The target is a bacterial YhcH/YjgK/YiaL family protein.

Target sequence: MIFGNLNALGDTLPWLPAPLKRAVEHLAKTDLAALPAEKYALDGDDIFVMVSDTTTKPFAETRPEIHRNYIDIQVLVHGRERIGVAVDTGRNTVSEDTLAEKDLLFYTAAEGETMLEMTPGSFAVLFPSEAHRPGVAVEGPEPIRKIIVKVRAALCR

Starting minibinder sequence: SEEIKKQLARLRFRLSFVKFDLRELRQAGDDSPAVRAKIASLEAEKKALQDAIRYYEALYARENQ

The predicted pose of the binder on its target:
């Protein structure tokens, strides 16, 4: 994973594959608070954006998930969030498998999970080799605005 | 109204992305037929977005008179 902040992109940008750099630079220049909470197709199905106003949940009410065909760029606009991240070992217990239909599989838990502390402007790049657990409450459920950019993984190879 | 502001936000978001892509493609200097077709498509979209933005900006100005 790559963990950064849109307000401090300097030394992070050269390490990003071109499609991810393109998305991150664009988001950094956008008034993300002004966007309606909707889905936006930026480049067909290759790059799209979901703006979400939601509420964080206690850790026990969240599940780690994986995607195989898309890289996530998750950006926190308002509020506080923790995102769990782990290398996907393939040994975790599957809770729900919709990879073929939705590019989405849930585990019951993820071995070696590390929690990212997200603050406004924080972003995390989450690769298909990783499981992530979004929407975790810091101190208790609270409202957040977050942006999820989906970038087709094949574009980065 | 709030609906006009929302529409302007959507259009401006898309326009910013289109303008960024055009700049990057033009700076790369690739004159292949595929890249020329991409540039032409983005230029057409840019014009349509600019026209739509002008329309909604005029509506917003009239509602705030």

Every structure and binding outcome here is a computational prediction, and none has been measured in the lab.

Relative to the starting design, Phe17Glu seems to strongly disfavor complex formation in the prediction. Phe17 sits on the binder's first helix, with its ring against the target's Arg22, His26 and Leu42. The mutant cannot be placed reliably on the target, so its contacts are unknown. The likely trouble is that glutamate removes a broad nonpolar surface and puts a charge beside a leucine.

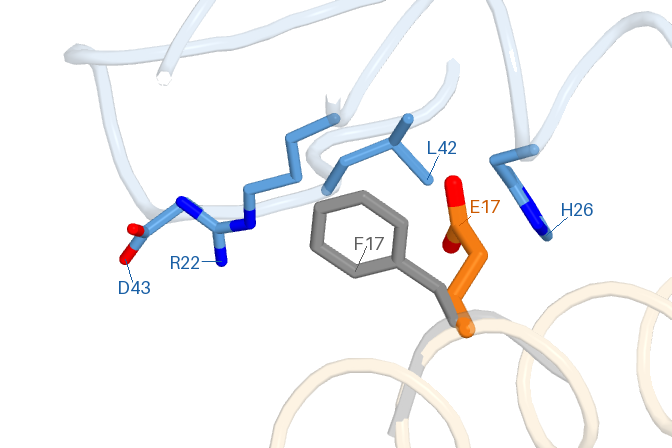
Phe17Glu, with the old side chain in gray, the new one in orange, and the target's Arg22, His26, Leu42 and Asp43 in blue. Here and below, any dashes link polar atoms that lie close in one sampled model; a bond that most other predictions lack is treated as absent in the text.

For this binder, Phe13Leu is predicted to hinder binding. One helical turn from Phe17, Phe13 nestles among the target's His26, Leu27, Thr30, Leu35, Tyr40 and Leu42. Leucine keeps the position hydrophobic, yet no dependable binding mode emerges. Greasiness alone is apparently not enough, and the patch may need the size and flat face of a ring.

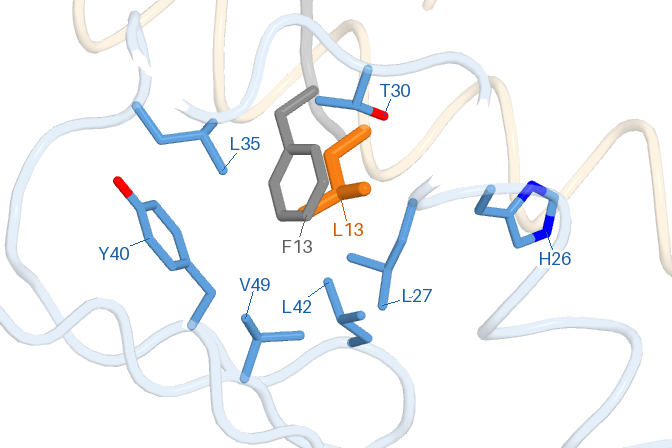
Phe13Leu among the target's His26, Leu27, Thr30, Leu35, Tyr40, Leu42 and Val49.

Lys6Tyr is expected to weaken the complex. Near the start of the first helix, Lys6 rests against the target's Pro36, a reminder that lysine offers a hydrocarbon stem as well as a charge. Aromatic rings often pair well with proline, but this mutant's placement is uncertain. Tyrosine may be too bulky or rigid to lie where lysine does.

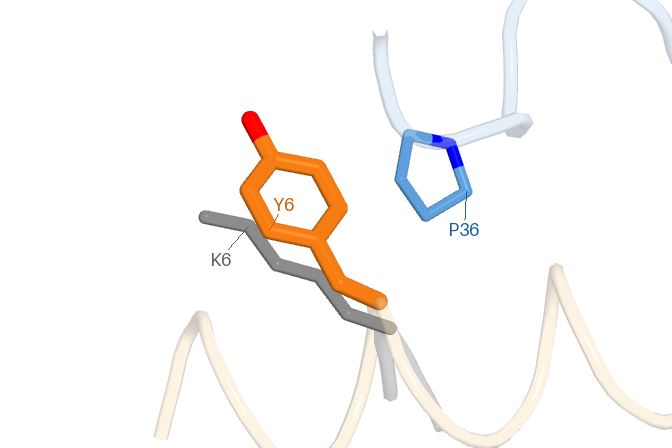
Lys6Tyr beside the target's Pro36.

In the Arg14Met mutant, predicted binding is diminished. Arg14, also on the first helix, donates a hydrogen bond to the backbone of the target's Leu42. Methionine is similarly long and flexible, but its side chain has no donor. Losing that bond is a plausible cause, although the modelled complex is too uncertain to confirm it.

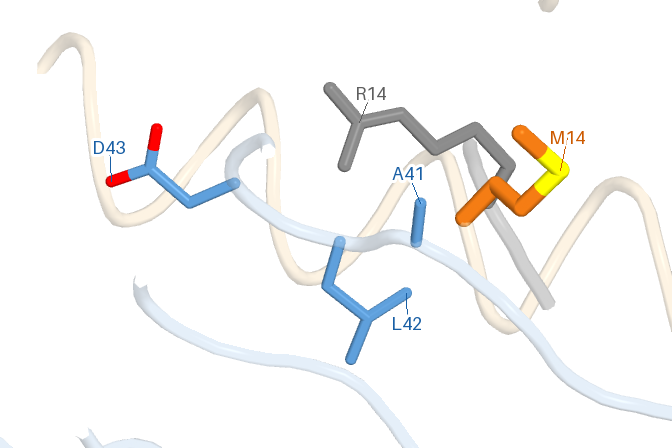
Arg14Met with the target's Ala41, Leu42 and Asp43.

The Ala9Pro + Phe13Ile variant is predicted to bind the target far worse. The binder's Ala9 only grazes the target's Ala34, Leu35 and Pro36, but it lies within a helix, which proline tends to kink. Isoleucine, meanwhile, replaces the well-surrounded Phe13 ring with a shorter, branched side chain. There is no trustworthy structure to inspect, and either mutation or both could be responsible.

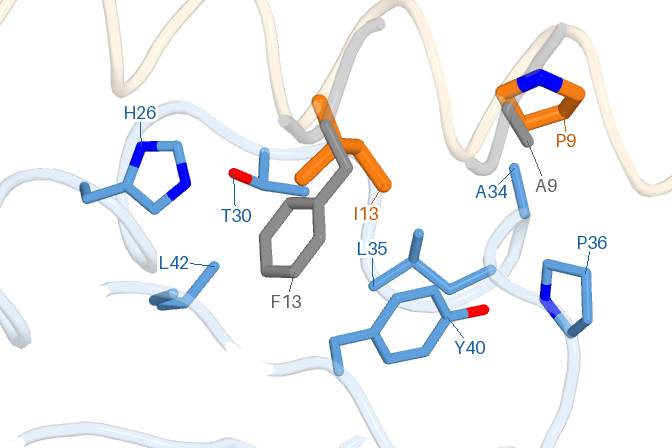
Ala9Pro + Phe13Ile with the target's His26, Thr30, Ala34, Leu35, Pro36, Tyr40 and Leu42.

With Lys6Val, computed affinity goes down. The binder again lacks a well-defined position on the target, and valine may be too short to reach the target's Pro36 as lysine does. Since a large ring and a small branched group both fall behind here, the useful property may be flexible reach, or perhaps the positive charge.

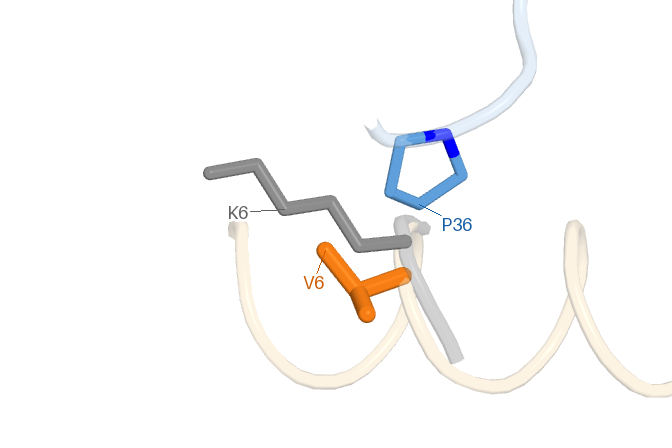
Lys6Val next to the target's Pro36.

Relative to the running best, still the starting design, Phe13Thr + Lys38Ile is predicted to strongly disfavor complex formation. Small, polar threonine is an unlikely substitute for Phe13 in its largely hydrophobic patch. On the binder's second helix, isoleucine cannot keep the salt bridge from Lys38 to the target's Asp43. The new contacts are unresolved and the two effects cannot be separated, though the result agrees with the other replacements of Phe13.

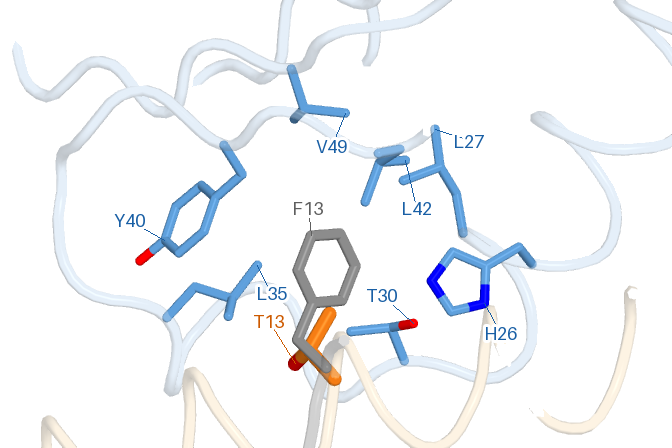
Phe13Thr with the target's His26, Leu27, Thr30, Leu35, Tyr40, Leu42 and Val49.

For this binder, Ala9Gly + Arg10Pro hinders modelled binding. Arg10 does two jobs on the first helix, lying against the target's Pro36 and Tyr40 while forming a salt bridge with its Glu38. Proline has neither the reach nor the charge for this. Ala9 has little contact to lose, but glycine and proline both tend to destabilize helices. With no clear bound arrangement for the mutant, lost contacts and a weakened helix both remain possible.

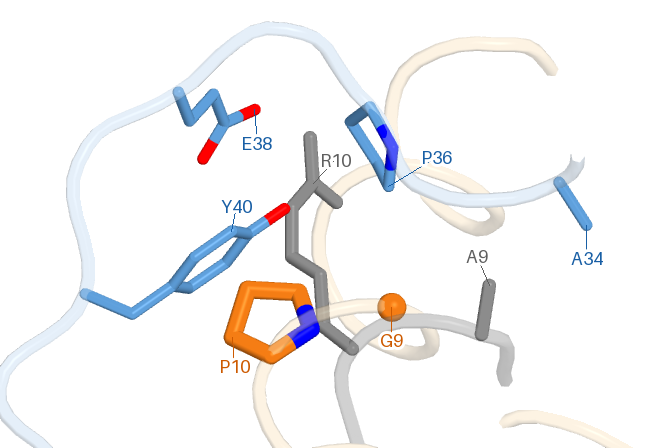
Ala9Gly + Arg10Pro near the target's Ala34, Pro36, Glu38 and Tyr40.

Asp21His is expected to strengthen the complex greatly. Farther along the first helix, Asp21 forms a salt bridge with the target's Arg22, whereas histidine rests against that arginine without one. The surroundings shift too. The binder's Phe17 gains contact with the target's Asp43 and Ile47, plus a backbone hydrogen bond to His26, and the binder's Arg23 is no longer close to the like-charged target Lys29.

Histidine may let this stretch of helix settle more snugly, which suggests that a salt bridge can be worth trading for a better overall fit. Asp21His is carried forward in the new running best.

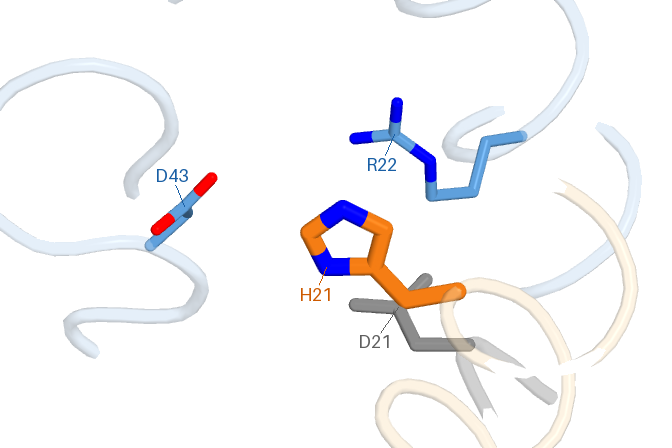
Asp21His with the target's Arg22 and Asp43.

In the Phe20Arg + Glu24Lys mutant, predicted binding is sharply diminished. Both positions are on the first helix. In the running best, Phe20 contacts the target's Glu25, His26 and Lys29, while Glu24 touches the target's Ala18 and forms a salt bridge with Arg22. The mutant finds no convincing fit. Adding positive charges near the target's Arg22 and Lys29 probably causes repulsion, on top of losing the ring and the salt bridge, but neither mutation can be blamed alone.

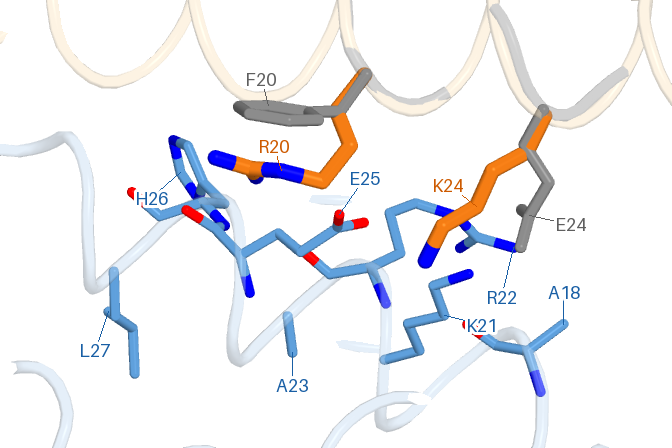
Phe20Arg + Glu24Lys with target residues including Ala18, Arg22, Glu25 and His26.

The Phe17Arg + His21Gln variant binds far worse in the prediction. By now Phe17 touches the target's Arg22, His26, Leu42, Asp43 and Ile47, and His21 also leans on Arg22. The pair of mutations removes both rings and leaves the binding geometry undetermined. Together with Phe17Glu, this suggests that position 17 is a poor home for either charge, although glutamine may share the responsibility here.

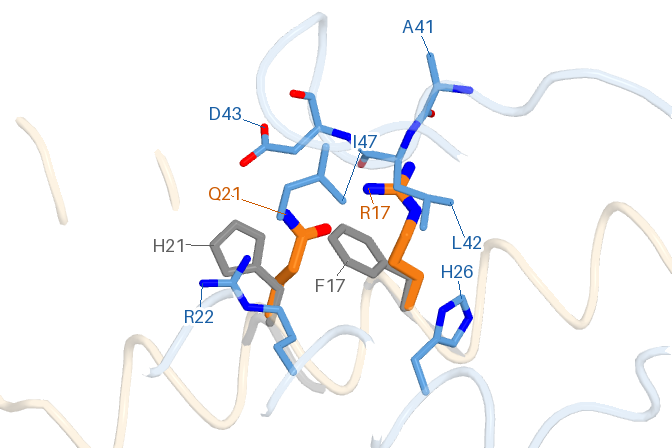
Phe17Arg + His21Gln with the target's Arg22, His26, Ala41, Leu42, Asp43 and Ile47.

With Arg10Leu, computed affinity drops steeply. Leucine cannot reproduce arginine's salt bridge to the target's Glu38, and the prediction leaves open whether it still reaches Pro36 and Tyr40. Unlike the earlier proline, leucine is comfortable in a helix, so this result points more directly to the arginine side chain, with its combination of length and charge.

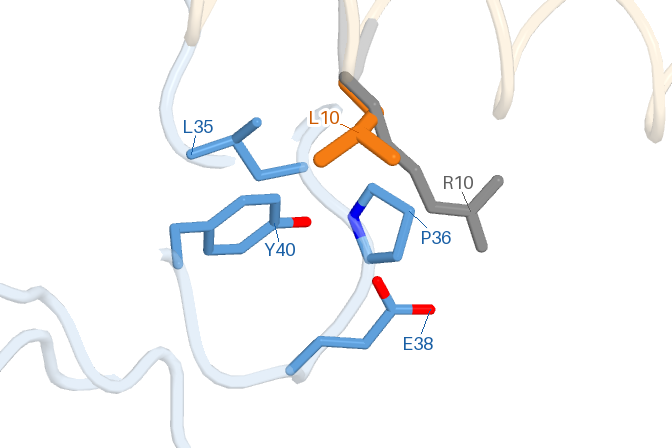
Arg10Leu beside the target's Leu35, Pro36, Glu38 and Tyr40.

Relative to the running best, Arg14Asp seems to strongly disfavor formation of the modelled complex. No reliable new contacts can be read, but aspartate cannot donate arginine's hydrogen bond to the backbone of the target's Leu42. It may also be repelled by the target's nearby Asp43. As with methionine, the simplest reading is that position 14 needs a long hydrogen bond donor.

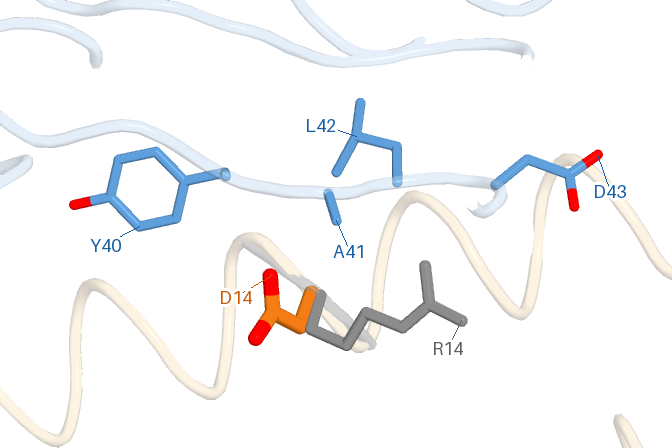
Arg14Asp alongside the target's Tyr40, Ala41, Leu42 and Asp43.

For this binder, Phe20His is predicted to be roughly binding-neutral. Where phenylalanine lies against the target's Glu25, His26 and Lys29, histidine touches Arg22 and hydrogen-bonds to Glu25. The binder's Arg10 also adds packing with the target's Glu38. In exchange, the binder loses Arg14's hydrogen bond to the target's Leu42, Phe17's contact with Asp43 and Arg23's salt bridge to Glu25.

The gains and losses appear to cancel, so even the Arg14 bond may be dispensable when the arginine stays and other contacts compensate. The running best keeps Phe20.

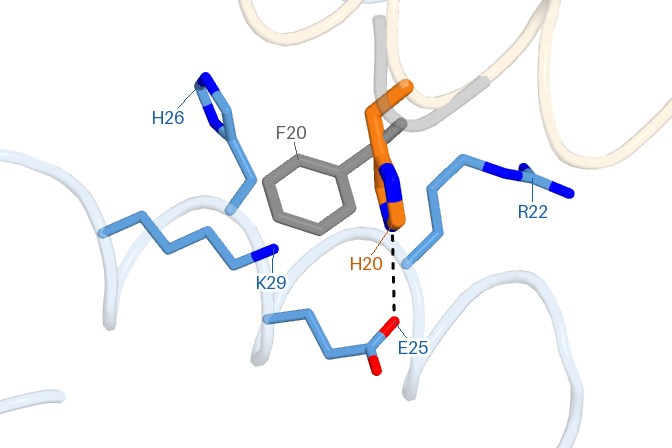
Phe20His with the target's Arg22, Glu25, His26 and Lys29.

Ser16Thr is expected to strengthen the complex. Ser16, on the first helix, hydrogen-bonds to the target's His26 in the starting design, but in the running best it only brushes His26 and Thr30. Threonine keeps the hydroxyl, adds a methyl group and makes firmer contact with His26. That extra packing may explain the gain, even though the binder's Phe17 loses touch with the target's Arg22 and Ile47. Ser16Thr joins Asp21His in the running best.

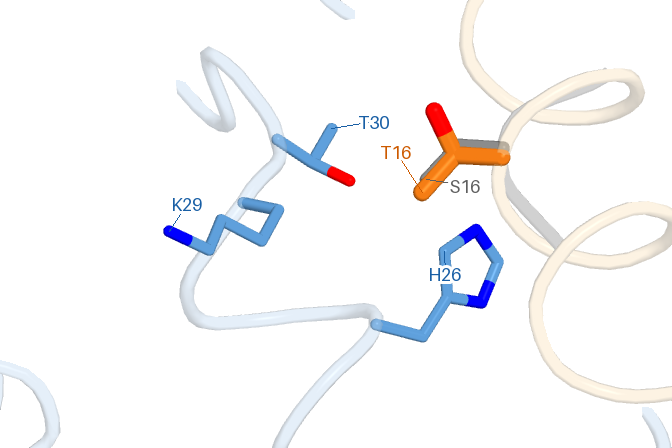
Ser16Thr near the target's His26, Lys29 and Thr30.

In the Phe17Tyr + Phe20Ile mutant, predicted binding is greatly enhanced. Tyr17 keeps a ring against the target's His26 and Leu42, and both touches and hydrogen-bonds to Arg22. It gives up the contact with Asp43 and the backbone hydrogen bond to His26. Ile20 retains phenylalanine's current contacts with the target's Arg22, Glu25 and His26, but not with Lys29. Elsewhere, the binder's Phe13 loses contact with the target's Leu42, and its Arg23 again approaches the target's Lys29.

An uncharged ring with a polar tip seems well suited to a site between a leucine and an arginine. Neither mutation is tested alone, however, so the credit belongs to the pair, and both are kept.

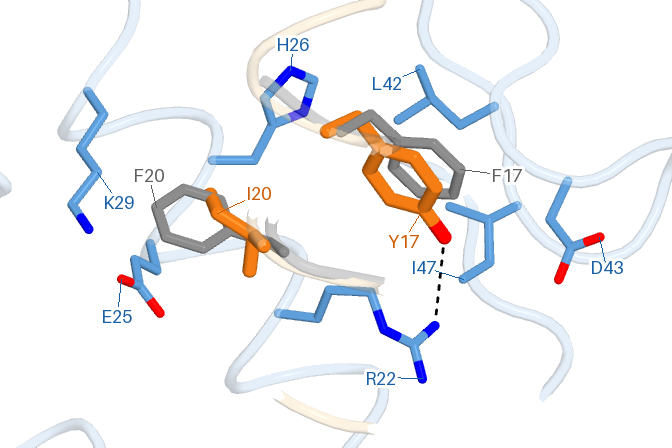
Phe17Tyr + Phe20Ile with the target's Arg22, Glu25, His26, Lys29, Leu42, Asp43 and Ile47.

The best design overall carries Ser16Thr + Phe17Tyr + Phe20Ile + Asp21His, and its predicted binding ranks far above that of the starting design, with a confidently modelled interface.

Final sequence: SEEIKKQLARLRFRLTYVKIHLRELRQAGDDSPAVRAKIASLEAEKKALQDAIRYYEALYARENQ

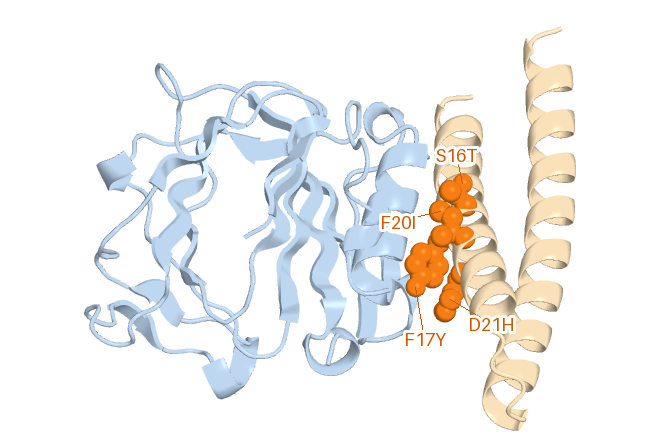
The whole final complex, with the target in pale blue, the binder in pale orange and the side chains that differ from the start as orange spheres.

For this target, the predictions favor a binder that presents one face of a helix, with aromatic residues at its center. Position 13 does best as phenylalanine, set among the target's His26, Thr30, Leu35, Tyr40 and Val49. Position 17 favors an uncharged ring by the target's Arg22, His26 and Leu42, with the best result coming from tyrosine paired with isoleucine at 20. Position 20 also accommodates phenylalanine or histidine. Nearby, threonine is preferred to serine at 16, against the target's His26, and histidine to aspartate at 21, against its Arg22.

Around that center, the predictions favor long, charged side chains with specific target partners: Lys6 against Pro36, Arg10 paired with Glu38, and Arg14 reaching the Leu42 backbone. The final binder also uses Arg23 and Glu24 for salt bridges to the target's Glu25 and Arg22, respectively. The changes to avoid are smaller, nonaromatic residues at 13, a charge at 17, and replacing Lys6, Arg10 or Arg14 with side chains that lack their reach or charge. Proline or glycine within the binding helix and positive charges at 20 and 24 also look unfavorable, though that evidence comes only from double mutants.